Client: A glutamate on one helix of my target sits within reach of both antibody chains. The target is a protein kinase domain-containing protein from Rhizopogon, and the binder is an Fv.

Target: MILEFTTPSYLTTSIRGNIRWAAPELFEVPEDDDENEAAPLLSIECDIYSFGSITLQVLTCKVPYYNVKKDHVVLEQVIRGKKPEPPKELQIALVHWEFIERCWLSRSHRPTVGEVVVFVAREL

Starting Fv: VH: EVQLVQSGAEVKKPGSSVKVSCKASGGTLEGYYVSWVRQAPGQGLEWMGGINPSSGITNYAQKFQGRVTITADESTSTAYMELSSLRSEDTAVYYCARRDIGATNPDDSSWGQGTLVTVSS VL: NFMLTQPHSVSESPGKTVTISCTRSSGDIGIGFVYWYQQRPGSAPTTVIYRHDERKSGVPDRFSGSIDSSSNSASLTISGLKTEDEADYYCQSLDYDTEELVFGGGTKLTVL

The two are predicted to dock like this:
């Protein structure tokens, strides 16, 4: 079922413009639970996932999934759990790459906000 | 399948240096972090340091800082570890291992076969 | 600045299940991915588990990895033990403060 008409325009535009940074659970369809769980899907864990993708972009100067031209192919990869790849010539430190990968773990295993703050502070 | 092939066993005198090579055969070091890990007889695994071959950026265990130099030649897919001022307690098997840091087709981590370095007078 | 502590040895009968623990001395076990390596006598180590719980290609389903925040430890669990599982097992994690890879002391698994 498509809820295009009921989605606010700015949310639809934001989601389309942000699919390369978006956590995969944002695209999950609730089974048959009618609790209106949209707010839990826009959780801090989703922001942590996006932080990992932004960190990759900052370190590489390339958008996530830079090697994939079409957005619908990117969305398919996100839903399957495939993660962005850095450019081949990249200078990524092991500590940075591992932290990015932790941001992309399943929802309950992602870093906390406190861990993100510590990570950023160390890289100053 | 990618194999990490290391140089042969060496016998060295105290005070000398050894340089061990590690070549990725059937693959690449691009998109991998290469570590050097040693194992003294009857002992566990001890990390010495590692390198991102694409950037040349290295990390060294504090214990080996100043004695170990790790380098890589990406054009030949070969990493090197040089340990200087050798002592008898440096007698060990030295391993290289690669670990994915965003490889295009990450299969798995792999280990070299090991290089025995014997330090004796 | 942390240590990973493993039992010196564990043993169990063929067909049974064994769990090898790997306890982190400071900081949360979830900080830094846990890897598990198997080393048979006279051989180089091989990777069994990476990133806490992902099996390397070719490793049997009876091998599994996990972490547990309450005990601050990682575990390697081997079900349906076979005699060929007899080996030394090492856990490993990255120390984010020092940027060093830290190995556990190793566990010798004996299969009766």
């Amino acid at each position: 079922m498509i809820l295009e008409f009921t989605t606010p325009s700015y949310l639809t535009t934001s989601i389309r413009g942000n699919i390369r940074w978006a956590a995969p659970e944002l695209f999950e369809v609730p089974e048959d639970d009618d609790e209106n769980e949209a707010a839990p899907l826009l959780s801090i864990e989703c922001d942590i996932y996006s932080f990992g993708s932004i960190t990759l972009q900052v370190l590489t100067c390339k958008v996530p999934y830079y090697n994939v031209k079409k957005d619908h192919v990117v969305l398919e990869q996100v839903i399957r759990g495939k993660k962005p790849e850095p450019p081949k010539e990249l200078q990524i430190a092991l500590v940075h790459w591992e932290f990015i990968e932790r941001c992309w773990l399943s929802r309950s295993h992602r870093p906390t906000v406190g861990e993100v703050v510590v990570f950023v502070a160390r890289e100053l | 399948e990618v194999q990490l092939v290391q140089s042969g066993a060496e016998v060295k005198k105290p005070g000398s240096s050894v340089k061990v090579s590690c070549k990725a055969s059937g693959g690449t070091l691009e998109g991998y972090y290469v570590s050097w890990v040693r194992q003294a007889p009857g002992q566990g695994l001890e990390w010495m340091g590692g390198i991102n071959p694409s950037s040349g950026i290295t990390n060294y265990a504090q214990k080996f800082q100043g004695r170990v130099t790790i380098t890589a030649d990406e054009s030949t897919s070969t990493a090197y570890m040089e340990l200087s001022s050798l002592r008898s307690e440096d007698t060990a098997v030295y391993y290289c291992a690669r670990r994915d840091i965003g490889a295009t087709n990450p299969d798995d981590s792999s280990w070299g076969q090991g290089t025995l370095v014997t330090v004796s007078s | 600045n942390f240590m990973l502590t493993q039992p010196h040895s564990v043993s169990e009968s063929p067909g049974k299940t064994v769990t090898i623990s790997c306890t982190r001395s400071s900081g949360d076990i979830g900080i830094g991915f846990v890897y598990w390596y198997q080393q048979r006598p006279g051989s180089a180590p091989t990777t069994v588990i990476y990133r806490h719980d992902e099996r390397k290609s070719g490793v049997p389903d009876r091998f599994s990895g996990s972490i547990d925040s309450s005990s601050n430890s990682a575990s390697l669990t081997i079900s349906g033990l076979k005699t060929e599982d007899e080996a030394d097992y090492y856990c490993q994690s990255l120390d984010y403060d020092t940027e060093e890879l830290v190995f556990g002391g190793g566990t010798k698994l004996t299969v009766l």

Consultant: That is target Glu98, flanked by hydrophobic Leu94, Val95 and Trp97. I number each chain sequentially and mark binder residues VH or VL; unmarked residues are the target's. The structures and binding effects we discuss are computed predictions, not experimental findings.

Client: Does VH R99G leave binding intact?

Consultant: No, it is predicted to impair binding severely. In CDR-H3, VH Arg99 forms a salt bridge with target Glu98. Glycine offers neither charge nor reach, and the variant has no reliable modelled placement. Losing the bridge is a likely cause, though a looser loop could contribute.

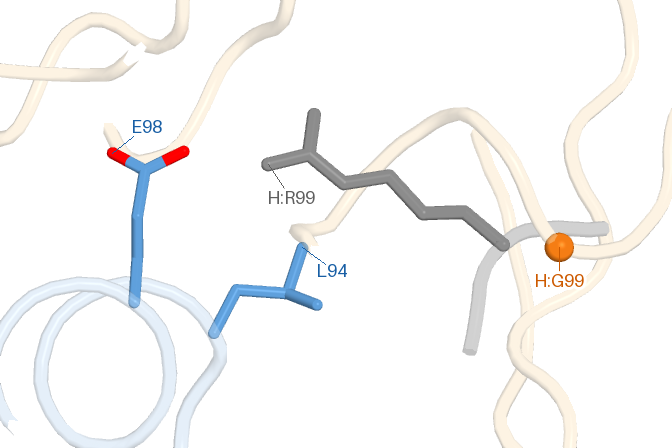
VH R99G near target Leu94 and Glu98, with the old side chain gray, the new residue orange and the target blue. Only one of the repeated predictions is pictured each time, with dashes for its possible hydrogen bonds; only those that persist from model to model count as bonds in the text.

Client: Do VH Y33R, I101V and G102A together represent an improvement?

Consultant: No, a large predicted regression. VH Tyr33 in CDR-H1 rests against target Leu94. In CDR-H3, VH Ile101 lies against Trp97, while VH Gly102 grazes Pro86 and Trp97. The mutations may disrupt this hydrophobic fit, but the new complex is uncertain, and none can be blamed alone.

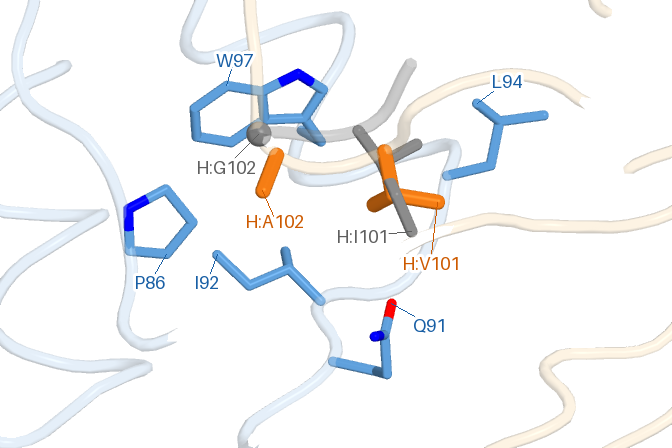
VH I101V and G102A with target Pro86, Ile92, Leu94 and Trp97.

Client: How does VL F33Y affect the thermodynamic favourability of binding?

Consultant: It drops sharply in the prediction. VL Phe33 in CDR-L1 nestles among target Glu98, Glu101, Arg102 and Leu105, with a backbone hydrogen bond to Glu98. Tyrosine adds just a hydroxyl, so the space may be too tight or unsuited to a polar group. No dependable structure emerges to settle that.

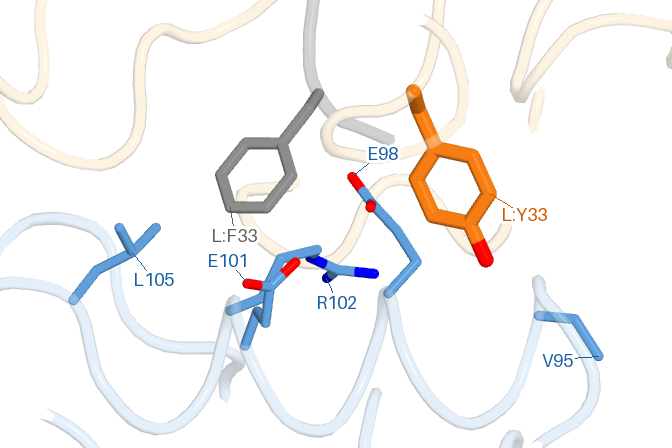
VL F33Y with target Glu98, Glu101, Arg102 and Leu105.

Client: Does VH N52T bind less well than the parent sequence, our best so far?

Consultant: No, it is expected to bind about as well. This CDR-H2 position trades a hydrogen bond to the backbone of target Ile92 for packing against Gln91, which may compensate. The parent sequence keeps asparagine.

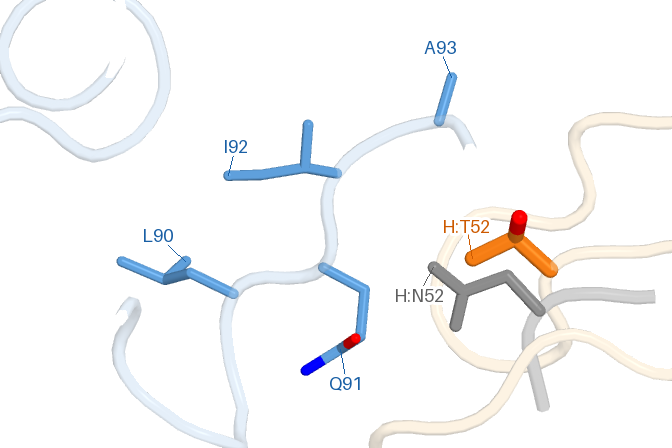
VH N52T beside target Gln91 and Ile92.

Client: Does combining VL L94I, D97F and E99R leave binding intact?

Consultant: No, predicted binding suffers badly. In CDR-L3, VL Leu94 contacts target Leu94, Val95 and Glu98, VL Asp97 pairs with Arg122, and VL Glu99 leans on Val95. Phenylalanine cannot keep that salt bridge, and isoleucine branches differently from leucine. The variant cannot be placed with confidence, and the three effects are inseparable.

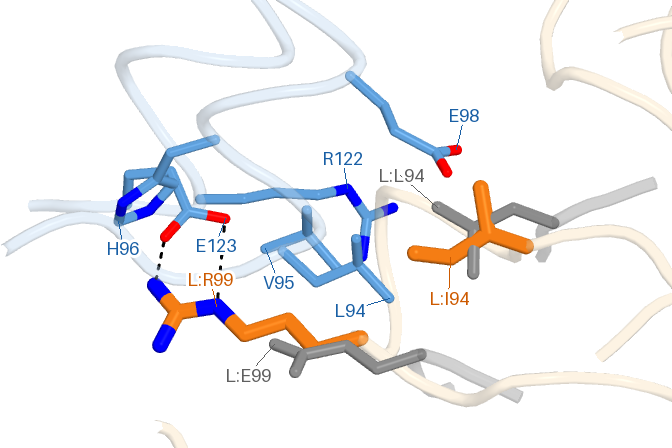
VL L94I and E99R with target Leu94, Val95, Glu98 and Glu123.

Client: Is VH I101L an improvement?

Consultant: No, a regression in modelled binding. The isoleucine's packing against target Trp97 gives way to a backbone hydrogen bond with that residue. The two side chains are equal in size, so shape probably matters beside this ring.

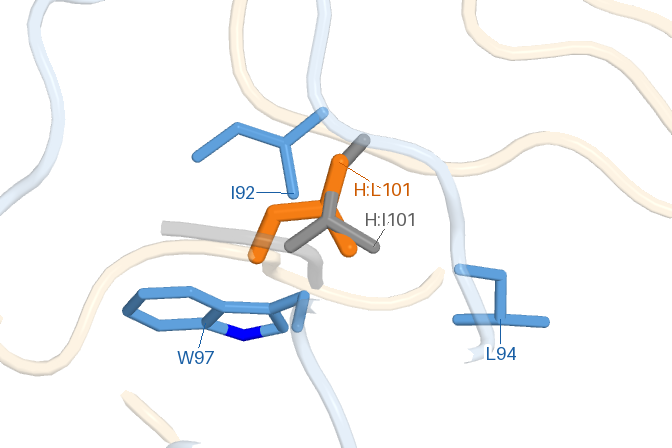
VH I101L with target Ile92, Leu94 and Trp97.

Client: What does VH A103S do to the favourability of binding?

Consultant: It goes up greatly in the prediction, and this becomes the parent sequence. The CDR-H3 alanine has no lasting contact, whereas serine brushes target Glu85, Trp97 and Glu101. VH Ile101 also gains packing against Ile92. A small hydroxyl may suit this partly polar spot, but such light contacts do not fully explain the gain.

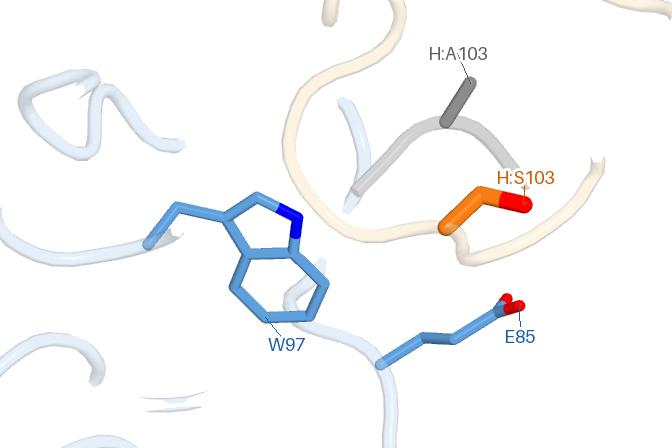
VH A103S near target Glu85 and Trp97, with the old binder laid onto the new pose.

Client: Does VL E99K bind less well than that parent sequence?

Consultant: No, it is predicted to bind better, and it carries forward. Lysine keeps the contact with target Val95 and adds a salt bridge to Glu123, so the charge reversal plausibly suits this acidic neighbour. Elsewhere, VH Thr104 gains hydrogen bonds to Glu85, and VL Asp97 settles against Arg122.

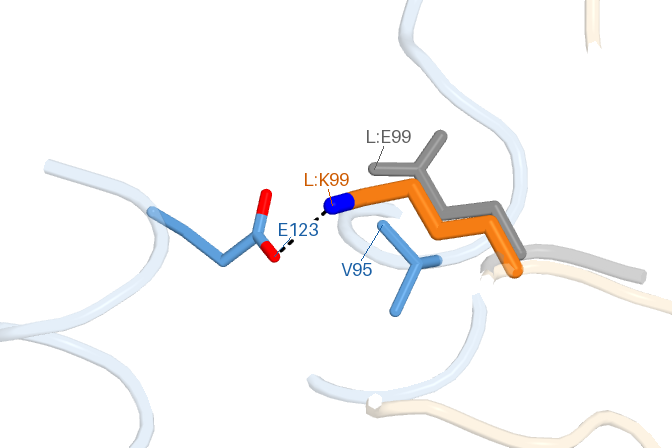
VL E99K with target Val95 and Glu123.

Client: Does a step with VH D100N, VH T104E and VL G30R leave binding intact?

Consultant: Yes, and computed binding improves, so all three join the parent sequence. In CDR-H3, VH position 100 shifts a glancing contact from target Lys88 to Trp97. VH Glu104 keeps threonine's backbone hydrogen bond to Glu85, but loses the other bond and the packing on Lys83 and Trp97, and brings like charges together. VL Arg30 in CDR-L1 retains glycine's backbone bond to Arg102.

Meanwhile, VH Ser103 gains contact with Lys83 and a hydrogen bond to the Pro84 backbone, VH Glu30 meets Lys88, and VL Tyr96 leaves Phe99. The benefit may be indirect, and no single mutation earns the credit.

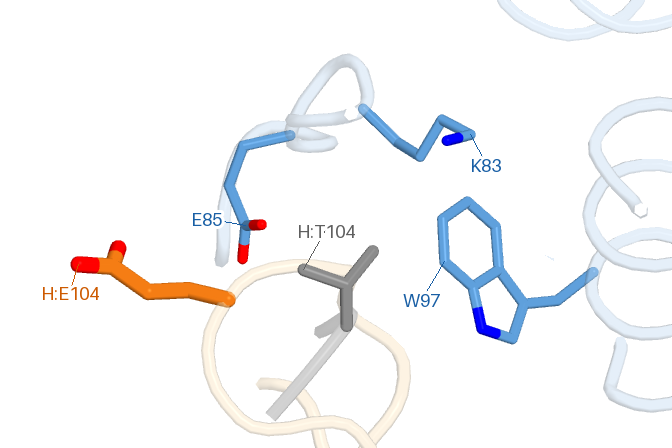
VH T104E with target Lys83, Glu85 and Trp97.

Client: Does VL R51A represent an improvement?

Consultant: No, a predicted regression. VL Arg51 in CDR-L2 forms a salt bridge with target Glu101, which alanine cannot replace. VH Ser103 also loses its hold on Lys83, Pro84 and Glu85, although VL Tyr96 regains Phe99. The arginine may help position the whole Fv.

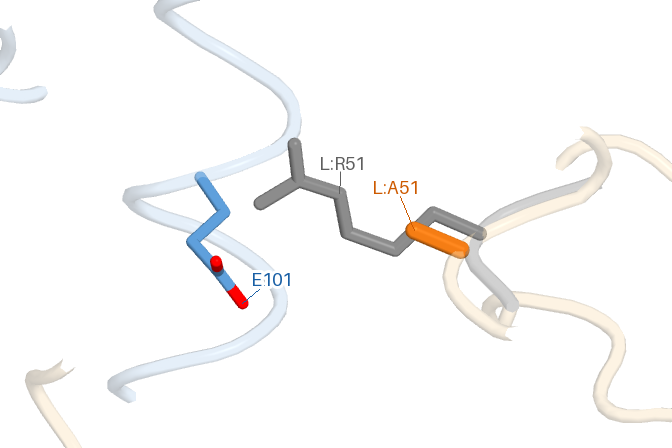
VL R51A beside target Glu101.

Client: How is binding favourability affected by VL R30D, Y35K and L94N?

Consultant: It falls steeply in the model. VL Asp30 keeps the backbone bond to target Arg102 but approaches the like-charged Glu115. In CDR-L1, VL Lys35 turns a faint contact with Glu98 into a salt bridge. VL Asn94 hydrogen-bonds to Glu98 and still touches Val95, but no longer target Leu94.

VH Arg99 and VH Glu104 gain bridges to Glu101 and Lys82, respectively. Yet VL Phe33 and VL Tyr96 lose their hydrogen bonds to Glu98, as does VH Asn52 to Ile92. The added charge pairs apparently cannot make up for the original fit.

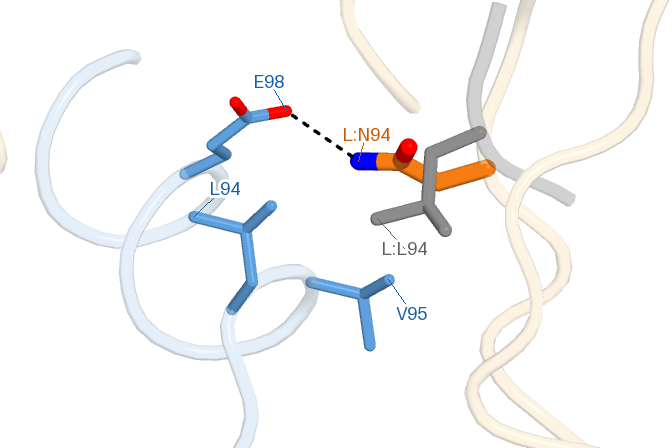
VL L94N with target Leu94, Val95 and Glu98.

Client: Does VH E30S bind less well than the parent sequence?

Consultant: No, about equally well by prediction. The CDR-H1 glutamate lies against target Lys88 and Glu89, while serine makes no persistent contact, suggesting that this packing contributes little. The mutation is not kept.

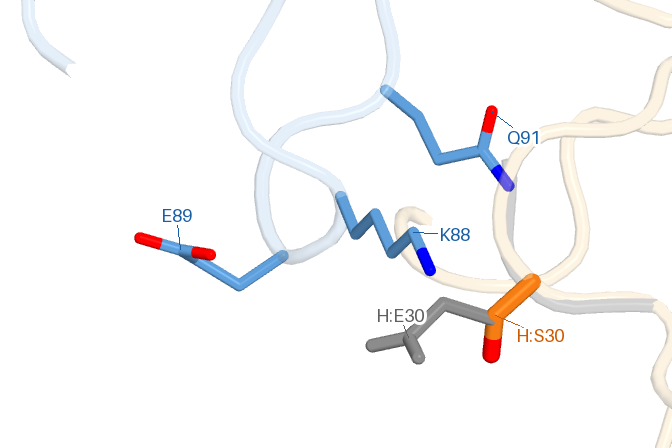
VH E30S near target Lys88, Glu89 and Gln91.

Client: Does VH S103D leave binding intact?

Consultant: No, it impairs modelled binding. Serine touches target Lys83 and makes hydrogen bonds with Pro84 and Glu85. Aspartate exchanges these for a salt bridge to Lys88 and sits close to the negative Glu85. Repulsion and lost bonds probably outweigh the bridge.

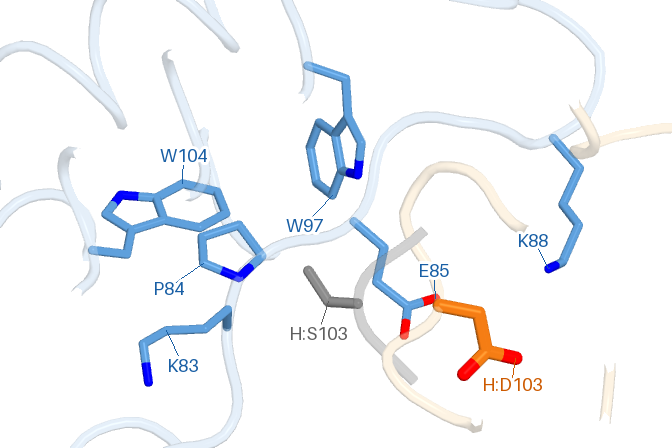
VH S103D with target Lys83, Pro84, Glu85 and Lys88.

Client: Is VL G32K an improvement?

Consultant: No, binding is expected to weaken. The CDR-L1 glycine skims target Glu98 and Arg102. Lysine skims only Arg102, and VL Arg30 loses its backbone bond there. A long, positive side chain may unsettle the loop beside that target arginine.

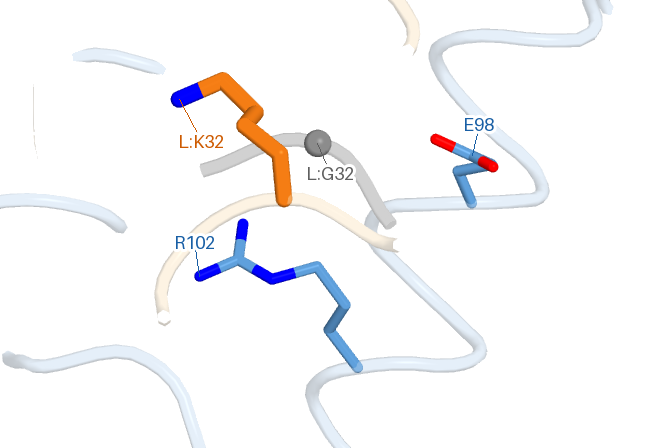
VL G32K near target Glu98 and Arg102.

Client: How do VH R99V, G102F and P106R affect the favourability of binding?

Consultant: It goes far down in the prediction. Within CDR-H3, valine loses the arginine's contact with target Leu94 and its bridge to Glu98. Phenylalanine presses against Pro86, Ile92 and Trp97 where glycine makes only light contacts, and VH Arg106 bridges to Glu101, which proline merely grazes.

VH Ile101 and VH Glu104 gain interactions, while VH Glu30, VH Asn52 and VH Ser103 each lose one. Removing VH Arg99 is a plausible cause, given VH R99G, but this step does not isolate it.

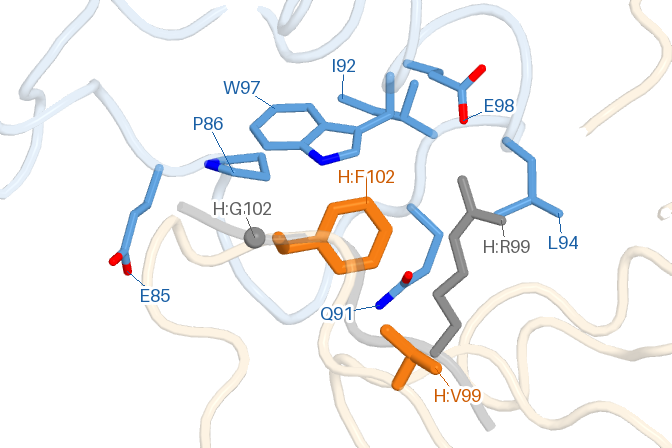
VH G102F and R99V with target Pro86, Ile92, Leu94, Trp97 and Glu98.

Client: Which design comes out best overall?

Consultant: The one carrying VH D100N, A103S and T104E with VL G30R and E99K. Its predicted binding is far better than the starting Fv's, and its interface is modelled with confidence.

Its sequence: VH: EVQLVQSGAEVKKPGSSVKVSCKASGGTLEGYYVSWVRQAPGQGLEWMGGINPSSGITNYAQKFQGRVTITADESTSTAYMELSSLRSEDTAVYYCARRNIGSENPDDSSWGQGTLVTVSS VL: NFMLTQPHSVSESPGKTVTISCTRSSGDIRIGFVYWYQQRPGSAPTTVIYRHDERKSGVPDRFSGSIDSSSNSASLTISGLKTEDEADYYCQSLDYDTKELVFGGGTKLTVL

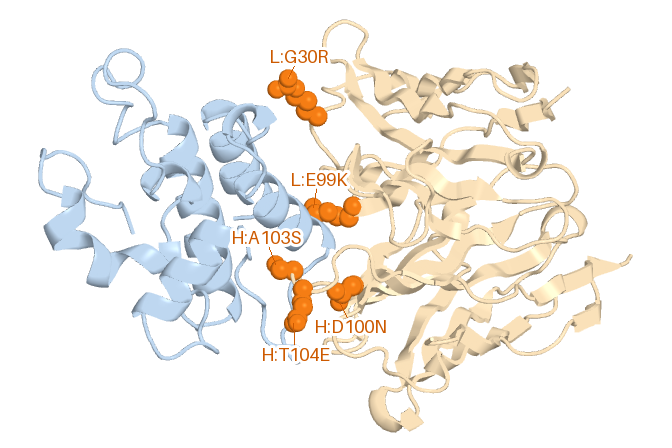
The whole final complex, with the target pale blue, the binder pale orange and side chains that differ from the start as orange spheres.

Client: So what does this target want from a binder?

Consultant: The predictions favour positive side chains facing its helical glutamates: VH Arg99 at Glu98, VL Arg51 at Glu101 and VL Lys99 at Glu123. They also favour closely fitted hydrophobic residues, notably VH Ile101 against Trp97 and VL Phe33 beside Arg102 and Leu105. VH Tyr33, VL Leu94 and VL Tyr96 cover target Leu94 and Val95, though their separate contributions are untested. Small residues are preferred at two places: serine at VH 103, by the Lys83 to Glu85 loop, and glycine at VL 32. VH positions 30 and 52 appear more tolerant.

The predictions argue against removing those arginines, adding a hydroxyl to VL Phe33, reshaping VH Ile101, or pursuing extra salt bridges at the cost of existing packing and hydrogen bonds.